Reading an antibody interface with an L7Ae family protein

The target is a ribosomal protein of the L7Ae/L30e/S12e/Gadd45 family from Eubacteriaceae, possibly a single domain of it: MVEKEMNRETLKLVVVATDTSDRIWAKYERFCKEKGIPALRASTKEELGKAVGKKAAAVAGFKDQNQSDNLVKLYENLKETGGVL

The starting antibody Fv, with heavy (HC) and light (LC) chains each numbered sequentially: VH: EVQLLESGGGVVQPGGSLRLSCAASGFTFSTYGMNWVRQAPGRGLEWVSAISDDGSSTYYADSVKGRFTISRDNSKNTLYLQMNSLRAEDTAVYYCAKEGLQITGPGDLGSLSYWGQGTLVTVSS VL: DIVMTQSPLSLPVTPGEPASISCRSSQSLLYNNSFNYLDWYLQKPGQSPQLLIYLASIRASGVPDRFSGSGSGTDFTLKISRVEAEDVGVYYCMQSFQTPPTFGQGTRLEIK

Folding the sequences together gives this model.
């Protein structure tokens, strides 16, 4: 799903959960740079799943710019404070 | 709370060397890129150098390439700037700055979310 | 290198009044219709710089909501809806779209 949407260039942001492997992060980081899609390593699989209406998600893509701005702000605050949503 | 404390500034003659240090605490140092930014007295801000979170990539302003070397020791939570062949125009307050959460983009560097208090380097004959 | 141009360079303001600072880049800072890689920093008298706004419009942690950033591409604006005495200092825009990152020359905000 995310890879297919990346090929259509409709995504504003891709988030890769921090509790995924470094290899998965490197894959999506490279692919997103090739497609010109901003990528962010943040959240957990569980928290990211909640953001997309699932129990868990290793990777999620977002099409809405305002939602993407809010997620960046949210994850920055969480990492700086160590808090949980 | 994030804290960055620079040290190692001082007065040195042209052609001399100094090593700046930046002690970091209050965050996981090894997961963030780090930068040096300088400000000549009464002047604006000038980016100097950056290093990636694991130290694998380094970047320099053209004005300092070949003279300055950025490095980090993630086991000591410390950022360094080795400054050689110093010139009068290098006189400035040097700030270390922590990048924020890295969102990938067209460039290699991110926003500078926290800054230290700065250390003064004076290059004077 | 991307040149960043700020205006005005000096901005006297009466407390309680709004303020607006412009930043223009020599090339677009918009990445693939997503984010603009443009930050705003404030350096208060005798202090080091602090991040106010990143990615053109996102307020940094602890920054009051009277500060807002807007703009896209090459033209960006920082607005302060009601200037307070603690807002005095020099405001810098910076681009992180391209290495090397570059700063505007600064806008000095003063209480008149």
């Amino acid at each position: 799903m995310v890879e297919k949407e990346m090929n259509r260039e409709t995504l504003k942001l891709v988030v890769v959960a921090t509790d995924t492997s470094d290899r998965i992060w490197a894959k999506y980081e490279r692919f997103c740079k090739e497609k010109g899609i901003p990528a962010l390593r943040a959240s957990t699989k569980e928290e990211l799943g909640k953001a997309v209406g699932k129990k868990a998600a290793a990777v999620a893509g977002f099409k809405d710019q305002n939602q993407s701005d809010n997620l960046v702000k949210l994850y920055e605050n969480l990492k700086e404070t160590g808090g949980v949503l | 709370e994030v804290q960055l404390l620079e040290s190692g500034g001082g007065v040195v003659q042209p052609g001399g060397s100094l090593r700046l240090s930046c002690a970091a605490s209050g965050f996981t140092f090894s997961t963030y890129g780090m930068n040096w930014v300088r400000q000549a007295p009464g002047r604006g801000l000038e980016w100097v150098s950056a290093i990636s979170d694991d130290g694998s990539s380094t970047y320099y302003a053209d004005s300092v390439k070949g003279r300055f070397t950025i490095s980090r020791d993630n086991s000591k939570n410390t950022l360094y700037l080795q400054m050689n062949s110093l010139r009068a125009e290098d006189t400035a307050v040097y700030y270390c700055a922590k990048e924020g959460l890295q969102i990938t983009g067209p460039g290699d560097l991110g926003s500078l979310s926290y800054w230290g208090q700065g250390t003064l380097v004076t290059v004077s004959s | 290198d991307i040149v960043m141009t700020q205006s005005p360079l000096s901005l006297p303001v009466t407390p309680g009044e709004p303020a607006s600072i412009s930043c223009r880049s020599s090339q677009s800072l918009l990445y693939n219709n997503s984010f603009n890689y443009l930050d705003w920093y404030l350096q208060k008298p005798g202090q080091s710089p602090q991040l106010l706004i990143y990615l053109a419009s996102i307020r940094a942690s602890g920054v009051p909501d009277r500060f807002s950033g807007s703009g896209s591409g090459t033209d960006f604006t920082l607005k302060i809806s009601r200037v307070e005495a603690e807002d005095v200092g020099v405001y810098y825009c910076m681009q992180s779209f391209q290495t090397p990152p570059t700063f505007g020359q600064g806008t000095r905000l003063e209480i008149k």

All structures and changes in binding described here are computed, and none has been checked by experiment.

What does HC T31Y/I103A do to the starting design, our first template? HC Thr31 in CDR-H1 grazes target Lys79, and HC Ile103 in CDR-H3 rests on target Leu13 and Pro38.

Prediction: Binding is far weaker, and the mutant cannot be placed reliably. Lost hydrophobic contact at 103 or added bulk at 31 could be responsible.

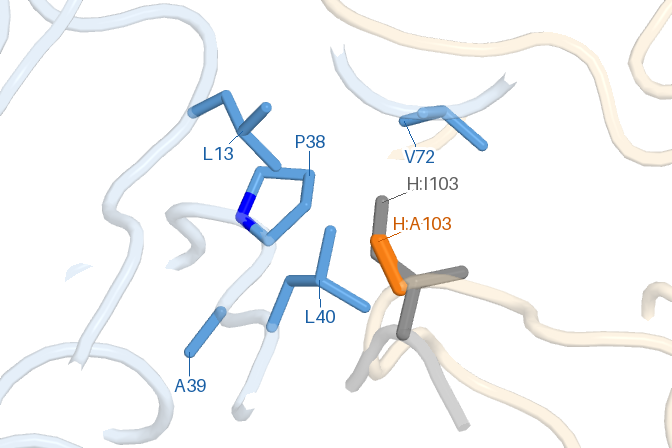
HC I103A near target Leu13, Pro38 and Val72, with the old side chain gray, the new one orange and target residues blue. Throughout, dashed lines are the polar contacts of just the one model drawn; the discussion ignores those that don't recur across predictions.

How about HC I103M alone, putting a flexible hydrophobic chain where isoleucine meets target Leu13 and Pro38?

Prediction: Binding is essentially unchanged. Methionine reaches target Leu40 and Val72 instead, apparently trading one hydrophobic contact for another.

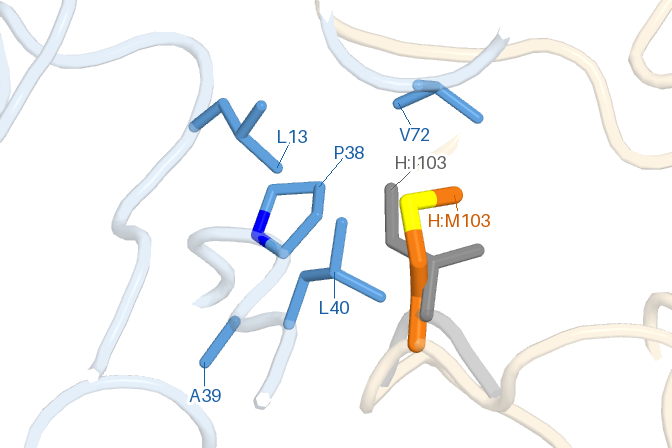
HC I103M with target Leu13, Pro38, Leu40 and Val72.

What follows from LC S34T? This CDR-L1 serine lies against target Lys12 and Pro38, and its backbone hydrogen-bonds to target Gln65.

Prediction: The modelled interface deteriorates. Threonine keeps the same contacts, so they do not explain the loss.

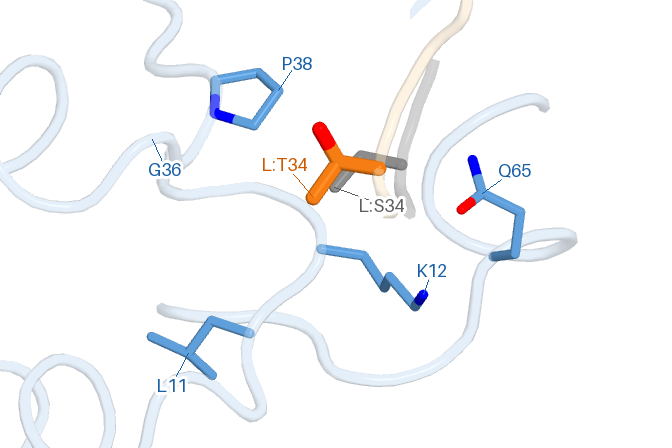
LC S34T with target Lys12, Pro38 and Gln65.

What happens with LC Y31D? The CDR-L1 tyrosine covers Gly36 and Pro38 in a target loop.

Prediction: The complex is strongly destabilized, with no dependable binding orientation. Glycine and proline offer a good surface for an aromatic ring, which a small, charged aspartate probably cannot cover.

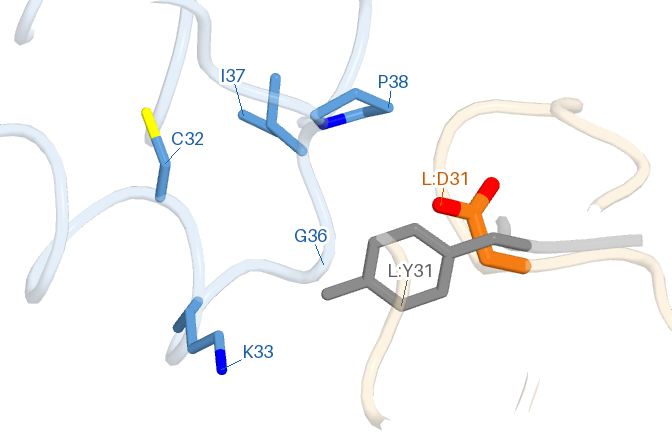
LC Y31D overlaid on the template's pose, with target Gly36 and Pro38.

How does LC R59F fare? This CDR-L2 arginine sits near another positive charge, target Lys73.

Prediction: Binding stays about level. Phenylalanine removes the charge but only brushes Lys73, suggesting that any repulsion costs little.

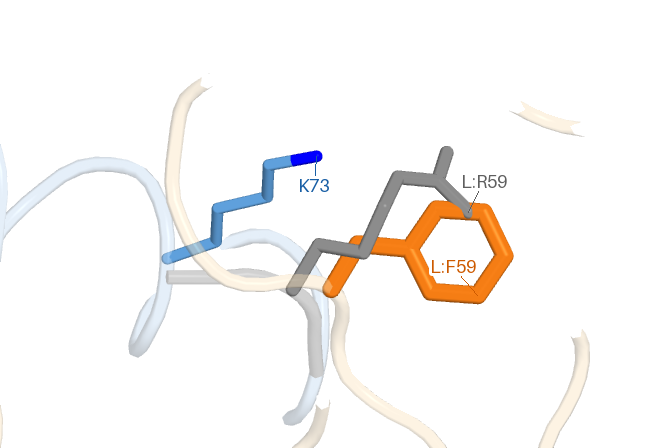
LC R59F with target Lys73.

What about HC G100N with LC Y31S? HC Gly100 in CDR-H3 skims target Glu76, while LC Tyr31 covers target Gly36 and Pro38.

Prediction: Binding is much weaker, and the model settles on no trustworthy arrangement. This fits a need for the tyrosine ring, though replacing the glycine may contribute.

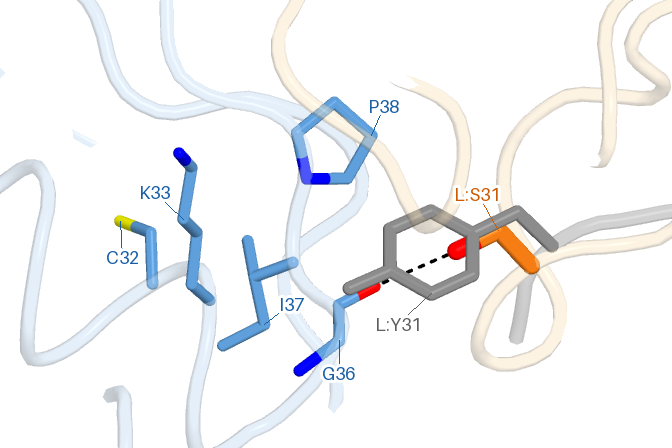
LC Y31S with target Gly36, Ile37 and Pro38.

And HC G100A with LC F35P? The glycine has only its light contact with target Glu76, while LC Phe35 in CDR-L1 nestles among target Leu13, Pro38, Ser68, Asp69 and Val72.

Prediction: The modelled interface deteriorates sharply, leaving the docking uncertain. Proline probably cannot fill the ring's space and may distort the loop, but the glycine replacement could also matter.

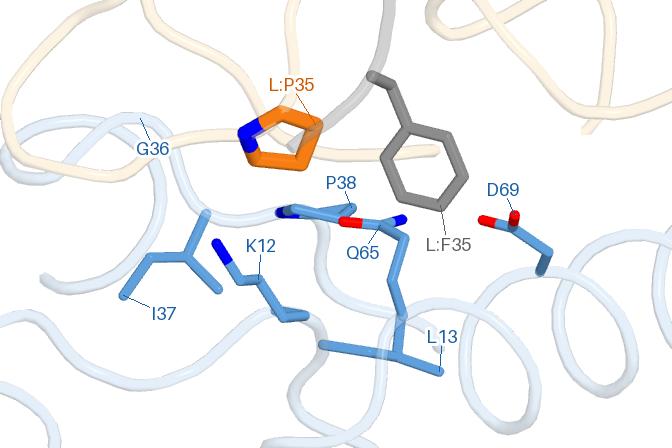
LC F35P with target Leu13, Pro38 and Asp69.

What comes of HC Q102R with LC L29V? HC Gln102 in CDR-H3 lightly touches target Ala39 and Leu40, and LC Leu29 in CDR-L1 has no lasting target contact.

Prediction: Binding is stronger, and this mutant becomes the template. The contacts do not say why: HC Arg102 lies near the like-charged target Lys33, and LC Val29 stays off the target.

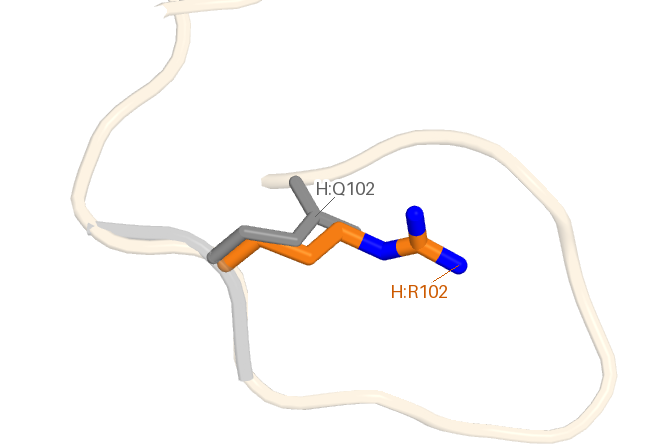
HC Q102R, with no target residue near enough to draw.

How does the template respond to LC Y31N/S61T? Tyr31 lies over target Gly36 and Pro38, and Ser61 in CDR-L2 grazes target Asn77 and Glu80.

Prediction: Binding is weaker. LC Asn31 hydrogen-bonds to the Gly36 backbone, and LC Thr61 brushes only Asn77. Target Glu80 loses a hydrogen bond from HC Tyr114 but gains a salt bridge from HC Lys98. A polar bond seems a poor substitute for the ring, although neither replacement is isolated.

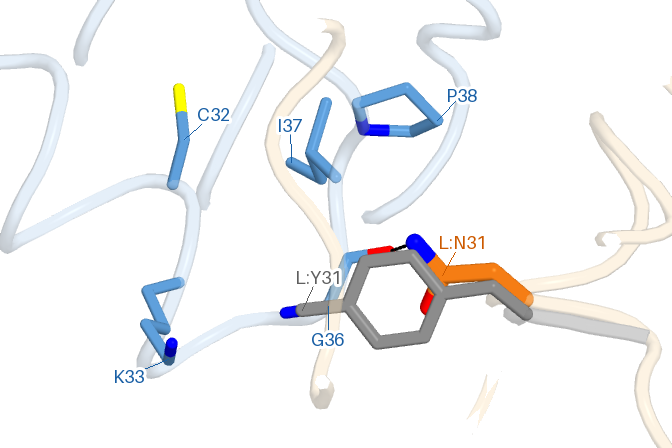
LC Y31N with target Gly36 and Pro38.

What is the effect of HC I103L with LC N32G? HC Ile103 now contacts target Pro38 and Val72, while LC Asn32 in CDR-L1 touches target Gly36 and hydrogen-bonds to its backbone.

Prediction: The pair stabilizes the complex, and both replacements join the template. HC Leu103 keeps the Pro38 contact, and LC Gly32 lies lightly against target Leu11, Gly36 and Pro38. Glycine may let the loops fit more closely, but the credit cannot be divided.

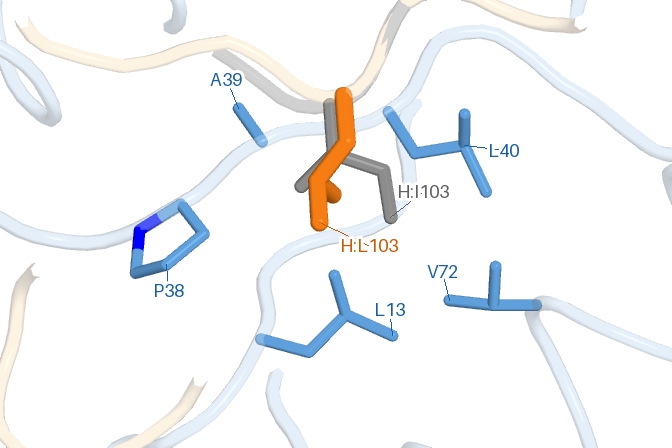
HC I103L with target Leu13, Pro38 and Val72.

Where does HC L101R/L103I lead? Leu101 in CDR-H3 sits among target Leu40, Tyr75, Glu76 and Lys79, its backbone hydrogen-bonded to Glu76. Leu103 rests on target Pro38.

Prediction: Binding weakens. HC Arg101 adds a hydrogen bond to the Tyr75 backbone but loses close packing with Glu76 and Lys79, while HC Ile103 touches Leu13 and Pro38. The largely nonpolar niche at 101 may suit leucine better, though the return to isoleucine could share the cost.

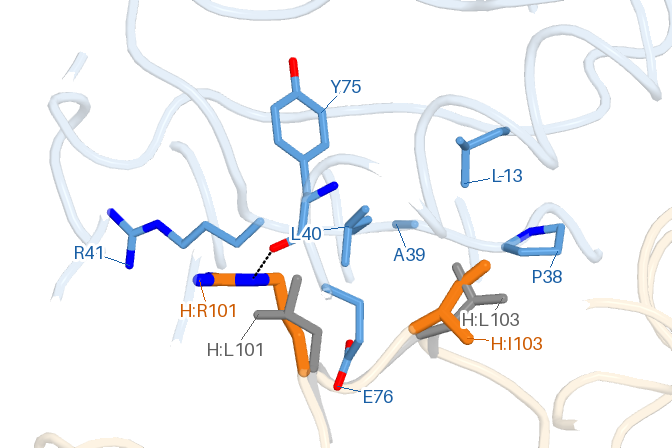
HC L101R/L103I with target Leu13, Pro38, Leu40, Tyr75 and Glu76.

What does LC A60Y do? This CDR-L2 alanine makes no consistent contact with the target.

Prediction: The modelled interface improves, and the template takes on the tyrosine. It just reaches Glu76 and Glu80 on a target helix. It may extend the edge of the interface, although such light contacts explain little.

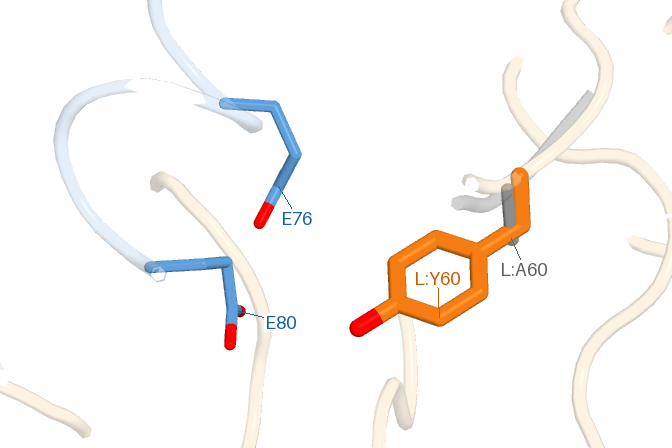
LC A60Y with target Glu76 and Glu80.

What about LC G32Y/S61Q? In this template Gly32 shares a backbone-to-backbone hydrogen bond with target Gly36, and Ser61 skims target Asn77.

Prediction: The complex is destabilized. LC Tyr32 leans on Gly36 without that bond, and LC Gln61 presses against Asn77. LC Ser34 and Arg59 lose hydrogen bonds to target Lys12 and Lys73, and LC Phe35 leaves target Leu13. The added bulk may displace both loops.

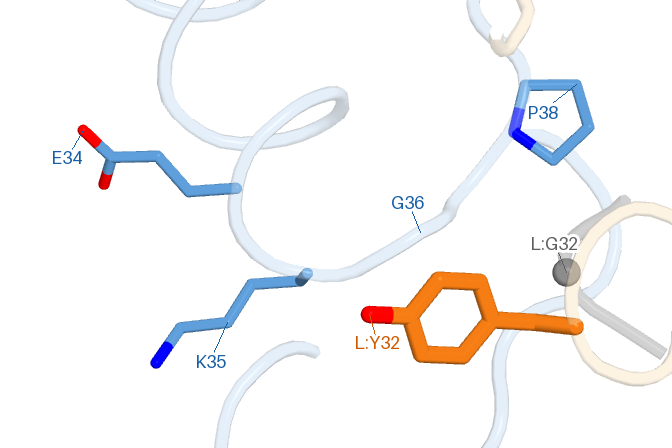
LC G32Y with target Lys35, Gly36 and Pro38.

How does HC T28S/Y114R compare? Thr28 in CDR-H1 grazes target Gly83, and Tyr114 in CDR-H3 now has no persistent target contact.

Prediction: Binding hardly changes, so the template stays. HC Ser28 loses touch with the target, HC Arg114 forms a salt bridge with target Glu80, and HC Tyr32 hydrogen-bonds to that residue's backbone. These bonds may do little more than repay the cost of displacing water.

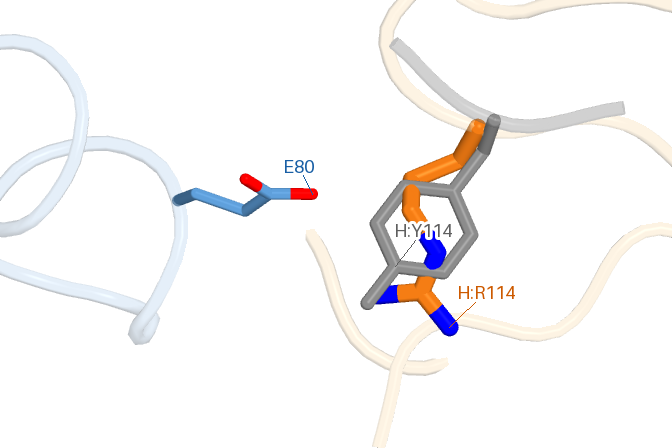
HC Y114R with target Glu80.

What happens with HC L101P and LC S34T? HC Leu101 fills its niche among target Leu40, Tyr75, Glu76 and Lys79, with a backbone hydrogen bond to Glu76. LC Ser34 hydrogen-bonds to target Lys12 and Gln65.

Prediction: Binding is far weaker. HC Pro101 touches only Tyr75 and Glu76 and loses the hydrogen bond, plausibly because proline has no backbone NH. LC Thr34 keeps its bonds, but it was unfavorable alone, so both replacements may contribute.

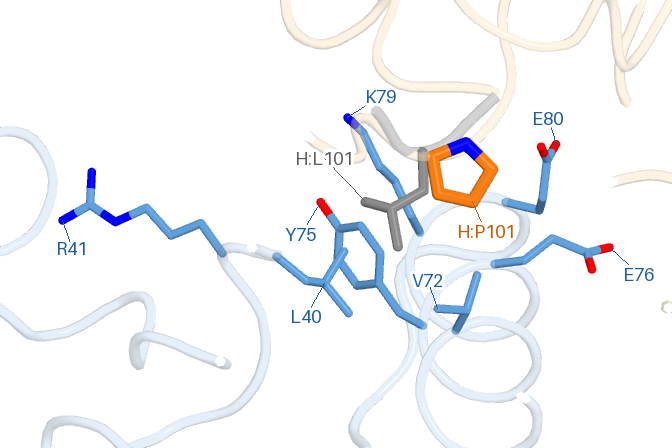
HC L101P with target Leu40, Tyr75, Glu76 and Lys79.

What does HC Y32F change? This CDR-H1 tyrosine lies against target Lys79.

Prediction: Binding is about the same, and the template is kept. Phenylalanine contacts both Lys79 and Glu80, suggesting that the hydroxyl is dispensable.

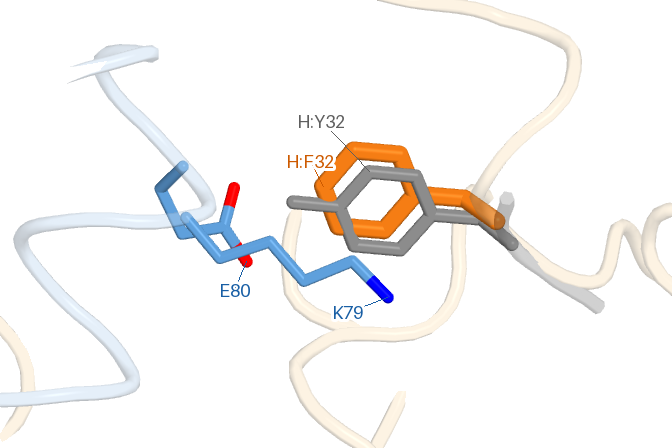
HC Y32F with target Lys79 and Glu80.

The best design carries HC Q102R/I103L and LC L29V/N32G/A60Y. Its modelled interface is confident, and its predicted binding is far stronger than at the start.

Its sequence is: VH: EVQLLESGGGVVQPGGSLRLSCAASGFTFSTYGMNWVRQAPGRGLEWVSAISDDGSSTYYADSVKGRFTISRDNSKNTLYLQMNSLRAEDTAVYYCAKEGLRLTGPGDLGSLSYWGQGTLVTVSS VL: DIVMTQSPLSLPVTPGEPASISCRSSQSVLYGNSFNYLDWYLQKPGQSPQLLIYLASIRYSGVPDRFSGSGSGTDFTLKISRVEAEDVGVYYCMQSFQTPPTFGQGTRLEIK

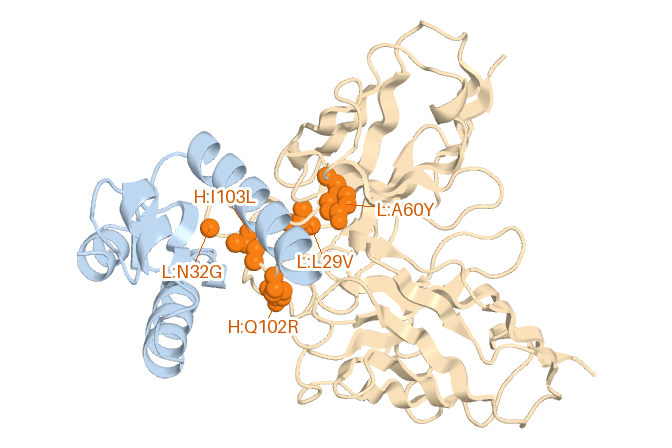
The whole final complex, with the target pale blue, the binder pale orange and side chains that differ from the start as orange spheres.

The predictions favor a binder that covers the surface around target Pro38 with aromatic and hydrophobic side chains: LC Tyr31 over Gly36 and Pro38, LC Phe35 between Leu13 and Val72, and a sizeable nonpolar residue at HC 103. Beside these rings, they favor small residues, glycine at LC 32 and serine at LC 34. HC Thr104, never varied, hydrogen-bonds to the target strand at Ala39.

Along the target helix, they favor leucine at HC 101, with its backbone bond to Glu76, and tyrosine at LC 60, with either tyrosine or phenylalanine at HC 32 against Lys79. HC Lys98 pairs with target Glu80, but adding a second salt bridge there or removing the like charge near target Lys73 brings no clear predicted gain.

The clearest things to avoid are aspartate at LC 31 and threonine at LC 34. The predictions also discourage other small polar residues at LC 31, proline at LC 35, bulk at LC 32, arginine or proline at HC 101, alanine at HC 103 and replacing HC Gly100, though each of these is tested only alongside another replacement.